# A nanobody against a response regulator receiver domain

Our target was a response regulator receiver domain-containing protein from *Fulvimarina manganoxydans*.

Target sequence: MTQTKRLGVLVVESDPLLLLFASDAAADAGLIPYEARDSARALQILNQDERDDLGTIFVDTDLAERADGMDLAWTVHRLRPDIRIVVTSAGRTPDPKTMPPGCIYFGKPYNIYDLMSLLREAFSASAD

Starting nanobody: QVQLQESGGGLVQAGGSLRLSCAASGRISSNLVMGWFRQAPGKEREFVTAISMSSGRTNYADSVKGRFTISRDNAKNTAYLQMNSLKPEDTAVYYCAGNGYDPDNENRIITYWGQGTQVTVSS

Predicted starting complex, target first:
């Protein structure tokens, strides 16, 4: 039997307006957003995903507790390699060597259409 | 491109209620997010609450959960903040804010700010 497609997108963003904006983009792309404003909440959601609902994580590397977003991305890469990782940040593009292999970088500021397209592509890749 | 018209502030006794309104006009995006931030004297501006105008999803700061309710009226492009059980520490200038995209600038996300309205809660 083929594995069921995972519609869940864990959106991790400390800016509350951007968090809601990105979550709406995920919903408009036909996905199911799960929201976290920090790494601790994101880890709680990951820990509660025993049914494998999550297929994608969209994480801001500049979370309120300084660089915790990239640490979270590496934790997901190590513990859930089945989850597609998208990393967003303001400022300079991170050195690819500091990012998990195969993750996608999506810099700020971003527009709604590019974000929806990115999330659809991440879902398609993870589902197959 | 988007203008935010705020109303509803004032003076109220502790335990009382106020309702704030924020009407958006101009080039309104289908993904508009609206909300409130507040700034008390000597403090930094802090997030209060937000609502997605398209989906109705909401976020609340922990300090206002259970006391404040944000709602929307899409026909008027207006968000409402019902503030109940007000406390002296809720005293602040309340700023309506909105995120959206700008079709004239490659649909990039921008934030719009209102002028602010004073809410004063006397003990």
């Amino acid at each position: 039997m083929t594995q069921t497609k995972r519609l869940g997108v864990l959106v991790v963003e400390s800016d509350p307006l951007l968090l809601l904006f990105a979550s709406d983009a995920a919903a408009d792309a036909g996905l199911i957003p799960y929201e976290a404003r920090d790494s601790a909440r994101a880890l709680q959601i990951l820990n509660q995903d025993e049914r494998d609902d999550l297929g994608t994580i969209f994480v801001d590397t500049d979370l309120a507790e300084r660089a915790d977003g990239m640490d979270l991305a590496w934790t997901v890469h190590r513990l859930r390699p089945d989850i597609r990782i998208v990393v967003t940040s303001a400022g300079r593009t991170p050195d690819p060597k500091t990012m998990p292999p195969g993750c996608i970088y999506f810099g700020k500021p971003y527009n709604i259409y590019d974000l929806m397209s990115l999330l659809r592509e991440a879902f398609s890749a993870s589902a197959d | 491109q988007v203008q935010l018209q705020e109303s509803g502030g004032g003076l109220v006794q502790a335990g009382g209620s106020l309702r704030l309104s924020c009407a958006a006009s101009g080039r309104i995006s289908s993904n508009l997010v609206m909300g409130w931030f507040r700034q008390a004297p000597g403090k930094e501006r802090e997030f209060v609450t937000a609502i997605s105008m398209s989906s109705g999803r909401t976020n609340y700061a922990d300090s206002v959960k259970g006391r404040f309710t944000i709602s929307r009226d899409n026909a008027k492009n207006t968000a409402y903040l019902q503030m109940n059980s007000l406390k002296p520490e809720d005293t602040a200038v309340y700023y309506c804010a909105g995120n959206g995209y700008d079709p004239d600038n490659e649909n990039r996300i921008i934030t719009y700010w209102g002028q602010g309205t004073q809410v004063t809660v006397s003990s």

Both chains are numbered sequentially, with no antibody numbering scheme. Every structure and binding effect here was computed, not measured.

The site centred on the target's helical residues L17, L18, L20 and F21, flanked by acidic D24 and a stretch from P109 to I112. The binder covered the hydrophobic centre with V33, N99 and I109. Its CDR2 met D24 through S52, S55 and R57, while CDR3 followed the other flank.

## The acidic edge and the opposite flank

We began with S55T, and the candidate was predicted to perform like the baseline, the best design so far. Threonine kept serine's hydroxyl and its hydrogen bond to the target's D24, so the extra methyl apparently added little.

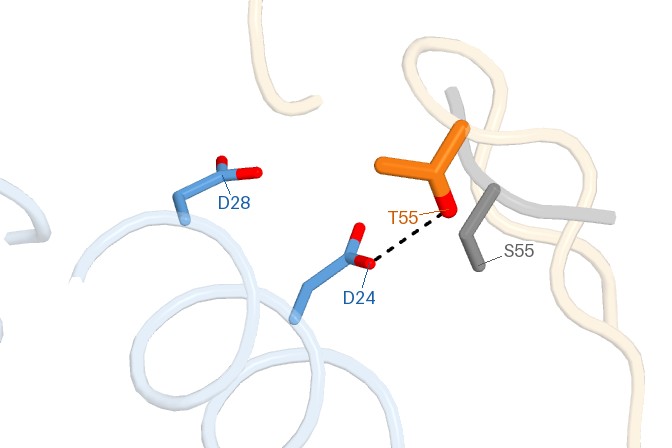
S55T beside target D24 and D28, with the old side chain gray, the new one orange and target residues blue, as in all close-ups. In every panel, a dashed line is a polar contact in that particular model; the discussion ignores those that don't recur across predictions.

The S52Y variant may well bind far less tightly than the baseline, according to the prediction. Serine had hydrogen-bonded to the target's D24, whereas tyrosine lay against F21. The binder shifted, its T111 finding target D15 and its I109 leaving target Y110. The ring was probably too bulky for the original arrangement.

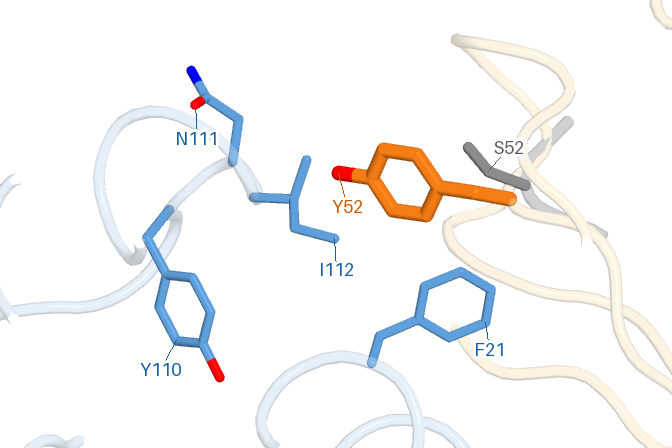
S52Y with target F21, Y110, N111 and I112, the old binder superimposed on the new pose.

For E106P, no effect on affinity was expected. The binder's backbone hydrogen bond to target N111 disappeared, and its I109 lost contact with target L18. Neither seemed essential in this setting.

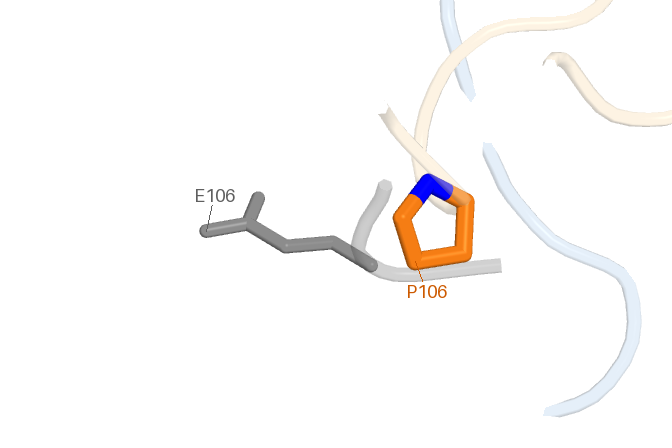
E106P, with no target residue near enough to draw.

With S54K, the binder outperformed the baseline in prediction. Serine had only grazed the target's D24, but the long, positive lysine formed a salt bridge with D28. The binder's R57 also paired with target E35, while its F47 and Y101 reached target R37 and F21, respectively. Matching the acidic edge's charge plausibly helped, and we carried K54 forward.

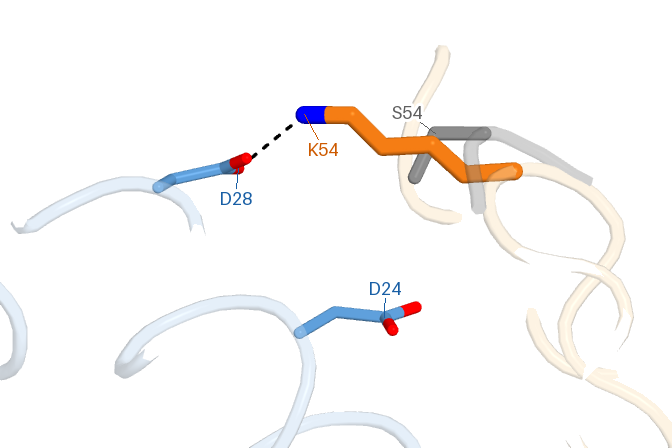
S54K with target D24 and D28.

## Around the central helix

As modelled, V33A+I51P+N59L+G98L may well bind much more weakly than the baseline. Valine had covered the target's L17, L20 and F21, whereas alanine scarcely reached L17. L59 kept the contact with target L20 but lost asparagine's hydrogen bond to the P16 backbone. Binder positions 51 and 98 stayed marginal, although proline and leucine could have strained the fold. No single edit could be blamed.

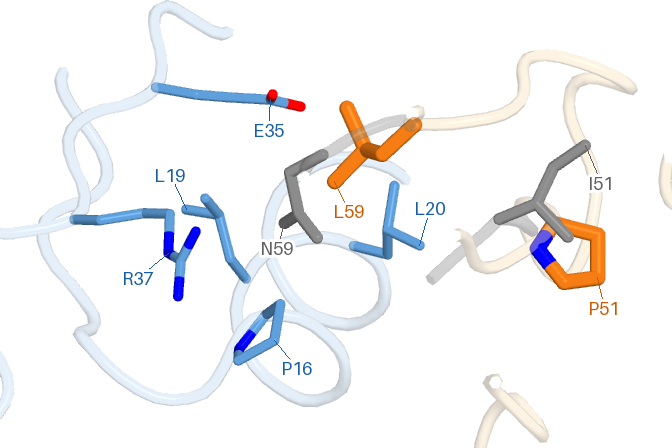
N59L and I51P with target P16, L19, L20, E35 and R37.

The predicted effect of R57L+Y101F+E106Y+N107L on affinity was detrimental. Leucine at 57 could not keep the salt bridge to target E35, and F101 traded target F21 for N111 while retaining I112. Y106 made no lasting contact, and L107 gave up asparagine's packing against target N111 and Y113. Both flanks had lost contacts, so the cause remained unresolved.

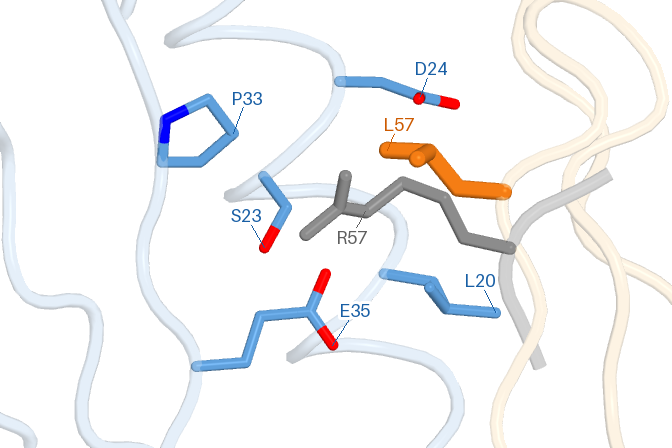
R57L with target L20, S23, D24, P33 and E35.

We assessed G100Q, and its computed performance matched the baseline. Glycine had brushed the target's F21, while glutamine found no stable partner. Several contacts elsewhere vanished, including binder R57's bridge to target E35, so the contacts did not explain the tie.

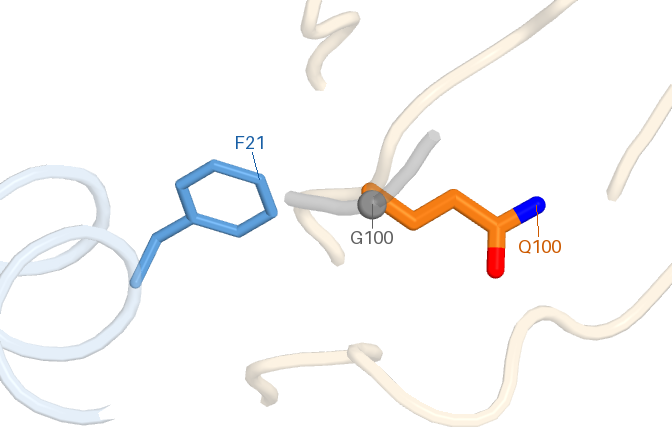
G100Q with target F21.

The I51V variant may well bind as tightly as the baseline, the prediction suggested. Both side chains only skimmed the target's L20, leaving little interface to lose by trimming a carbon.

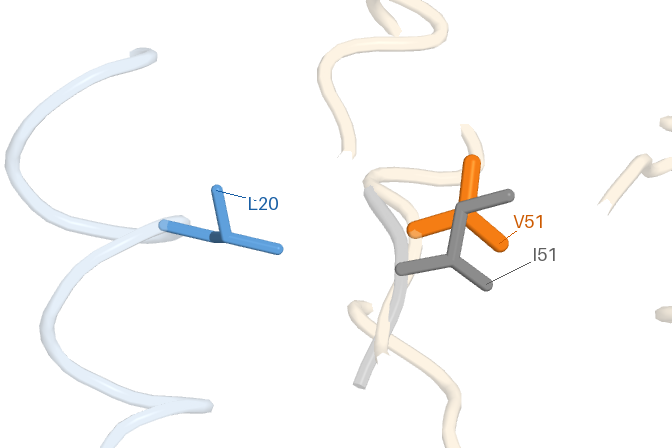
I51V with target L20.

## CDR3 and the hydrophobic patch

I109M had no expected effect on affinity. Methionine kept isoleucine's contacts with the target's L18, F21 and Y110, reached K108 and P109, and formed a backbone-to-backbone hydrogen bond with Y110. More contacts did not automatically mean a better prediction.

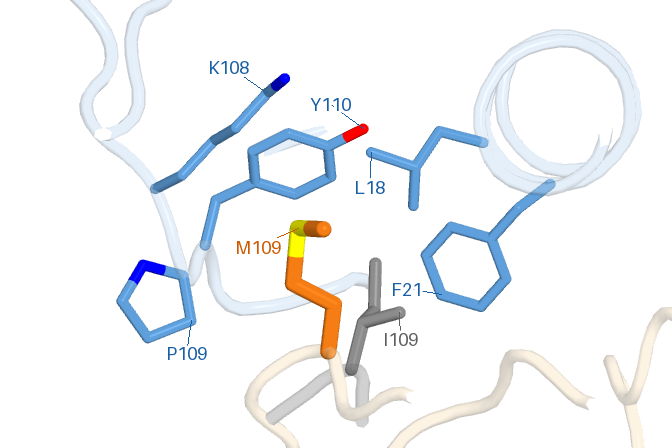
I109M with target L18, F21, K108, P109 and Y110.

With N99L, the candidate was predicted to outperform the baseline. Asparagine had rested against the target's L17, while leucine engaged L17, L18 and F21 together. Replacing a short polar amide with hydrocarbon probably suited this greasy surface. L99 joined K54 in the baseline.

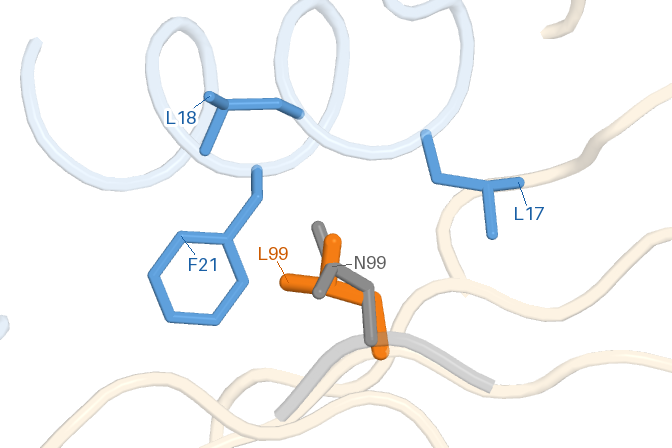
N99L with target L17, L18 and F21.

In the prediction, K54S+L99F+E106P+R108K may well bind less tightly than the baseline. Position 54 exchanged its salt bridge to target D28 for a hydrogen bond to D24, while F99 kept leucine's three partners. P106 lost the backbone bond to target N111, and K108 lost even arginine's faint contacts. Undoing the earlier lysine gain was a plausible cause, though this combination could not isolate it.

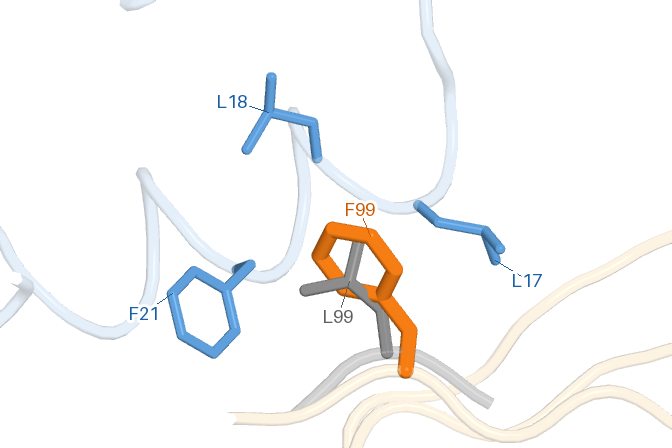
L99F with target L17, L18 and F21.

For I109V, we again had no expected change in affinity. Valine lay against the target's F21 and Y110, just as isoleucine did in this baseline, so the shorter side chain appeared sufficient.

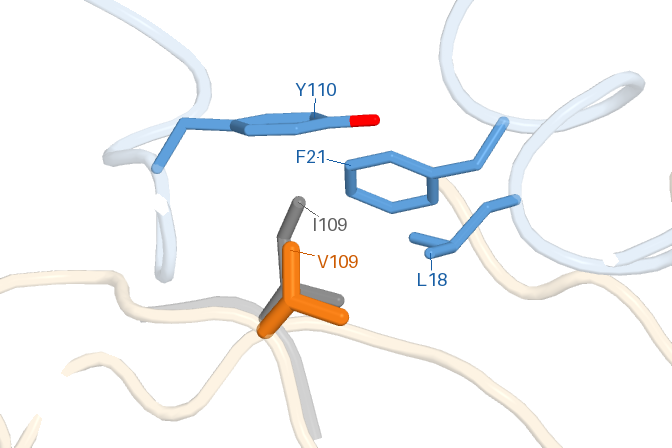
I109V with target L18, F21 and Y110.

We assessed L99K, and the modelled binder performed about as well as the baseline. Lysine let go of the target's F21 but still packed against L17 and L18 and added a salt bridge to D15. Its hydrocarbon stem may have stood in for leucine while its charged tip found a partner. The baseline kept leucine.

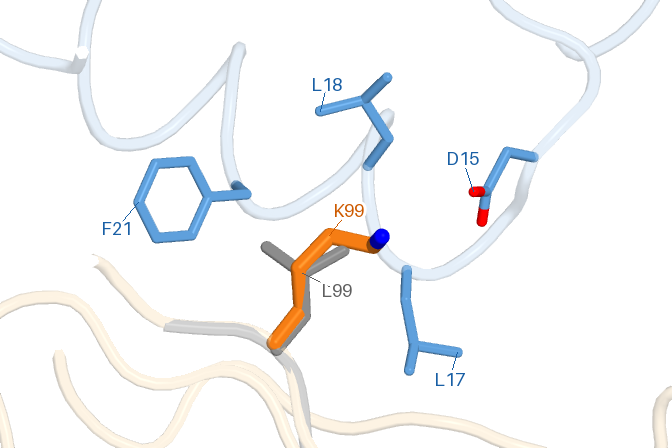
L99K with target D15, L17, L18 and F21.

## Across the centre and its rims

The V33L+R57K+G100R+Y101E variant may well have lower affinity than the baseline, as computed. L33 lost target L17, and E101 lost F21 while keeping I112. K57 preserved the bridge to target E35, and R100 found no steady partner. The binder's N31 and L99 also shed contacts. Poorer hydrophobic coverage could explain the result, but the edits were not separated.

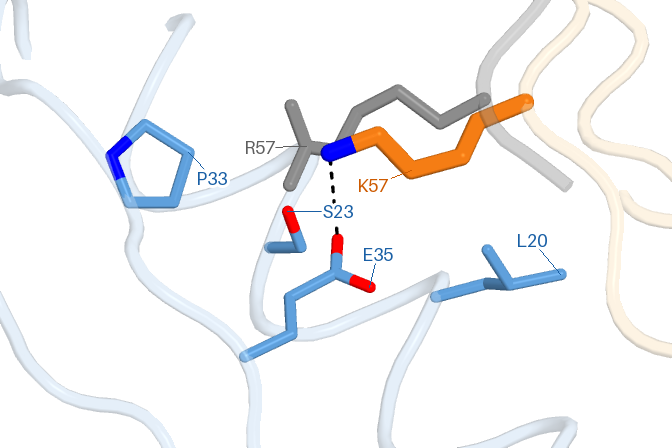
R57K with target L20, S23, P33 and E35.

The predicted effect of N59S+L99V+R108H+I109Y on affinity was beneficial. S59 gave up its contacts with target P16 and L20, while V99 kept L17, L18 and F21. H108 settled against target P109, Y110 and N111, which arginine had only grazed. Y109 extended beyond target F21 and Y110 to L18, K108 and P109, adding a backbone hydrogen bond with Y110.

Methionine had made those same contacts without a gain, so tyrosine could not simply take the credit. All four edits entered the baseline together.

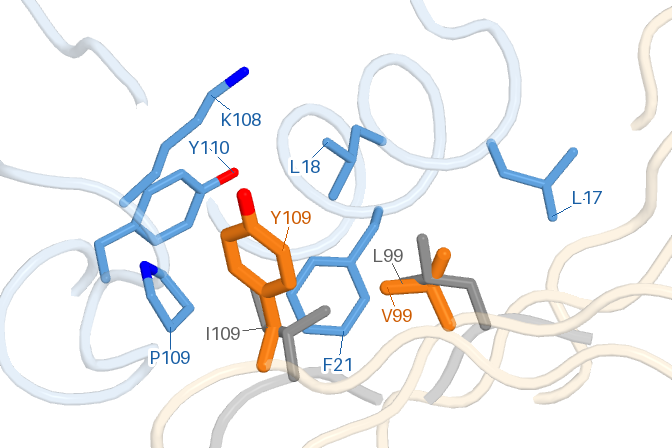
I109Y and L99V with target L17, L18, F21, K108, P109 and Y110.

## Beside the target's I112 and Y113

With Y101W, the binder was predicted to perform like the baseline. Tryptophan stayed against the target's I112 and Y113 and reached F21, but lost tyrosine's hydrogen bond to Y113. The gain and loss may have cancelled.

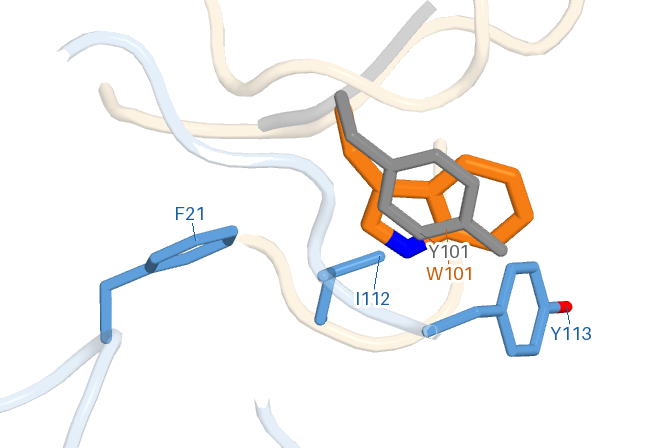
Y101W with target F21, I112 and Y113.

The N107Y variant may well match the baseline too, judging by its prediction. Both residues packed against target Y113 and made a backbone-to-backbone hydrogen bond with I112, an interaction that requires no particular side chain. We kept asparagine.

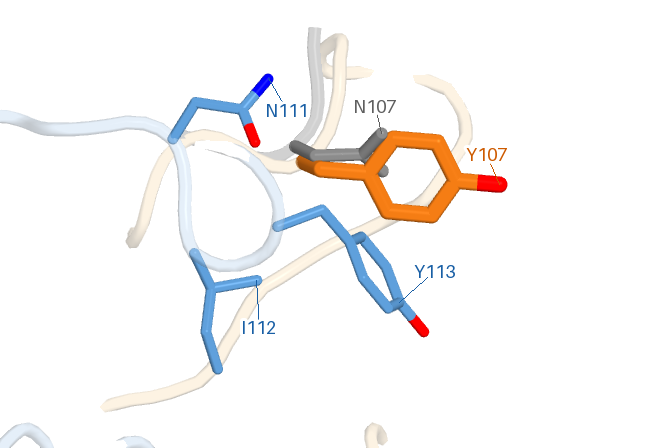
N107Y with target N111, I112 and Y113.

## What this target wants

The best design carried S54K+N59S+N99V+R108H+I109Y relative to the start. It was predicted to bind far better, with a confidently modelled interface.

Final nanobody: QVQLQESGGGLVQAGGSLRLSCAASGRISSNLVMGWFRQAPGKEREFVTAISMKSGRTSYADSVKGRFTISRDNAKNTAYLQMNSLKPEDTAVYYCAGVGYDPDNENHYITYWGQGTQVTVSS

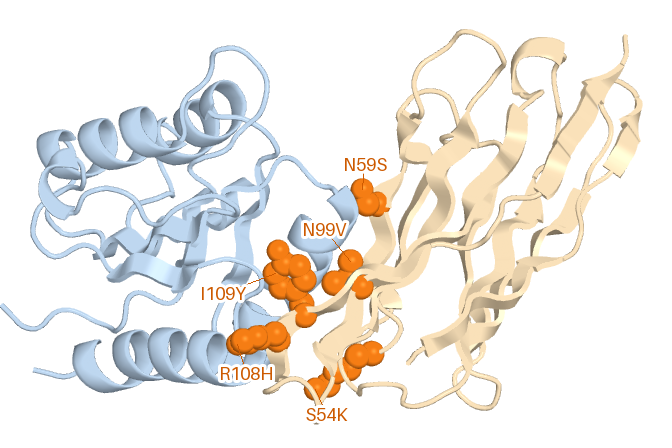
The final complex, with the target pale blue, the binder pale orange and side chains changed from the start as orange spheres.

At the centre, the predictions favored hydrophobic cover over the target's L17, L18, L20 and F21, supplied by binder V33, F37, F47, A50, V99 and Y109. Position 99 did better with leucine than asparagine, and also accepted lysine, whose charge could reach target D15.

Along the acidic edge, they favored small hydroxyl side chains at binder positions 52 and 55 for target D24, lysine at 54 for D28, and a positive residue at 57 for D24 and E35.

On the opposite flank, the favored design placed binder H108 and Y109 along the target's P109 and Y110, an aromatic residue at 101 against I112 and Y113, and backbone hydrogen bonds at 106, 107 and 109. This side tolerated several substitutions.

The predictions argued most directly against a bulky ring at binder position 52. More tentatively, because those edits came in groups, they discouraged replacing V33, removing the positive charge at 54 or 57, or making 101 acidic.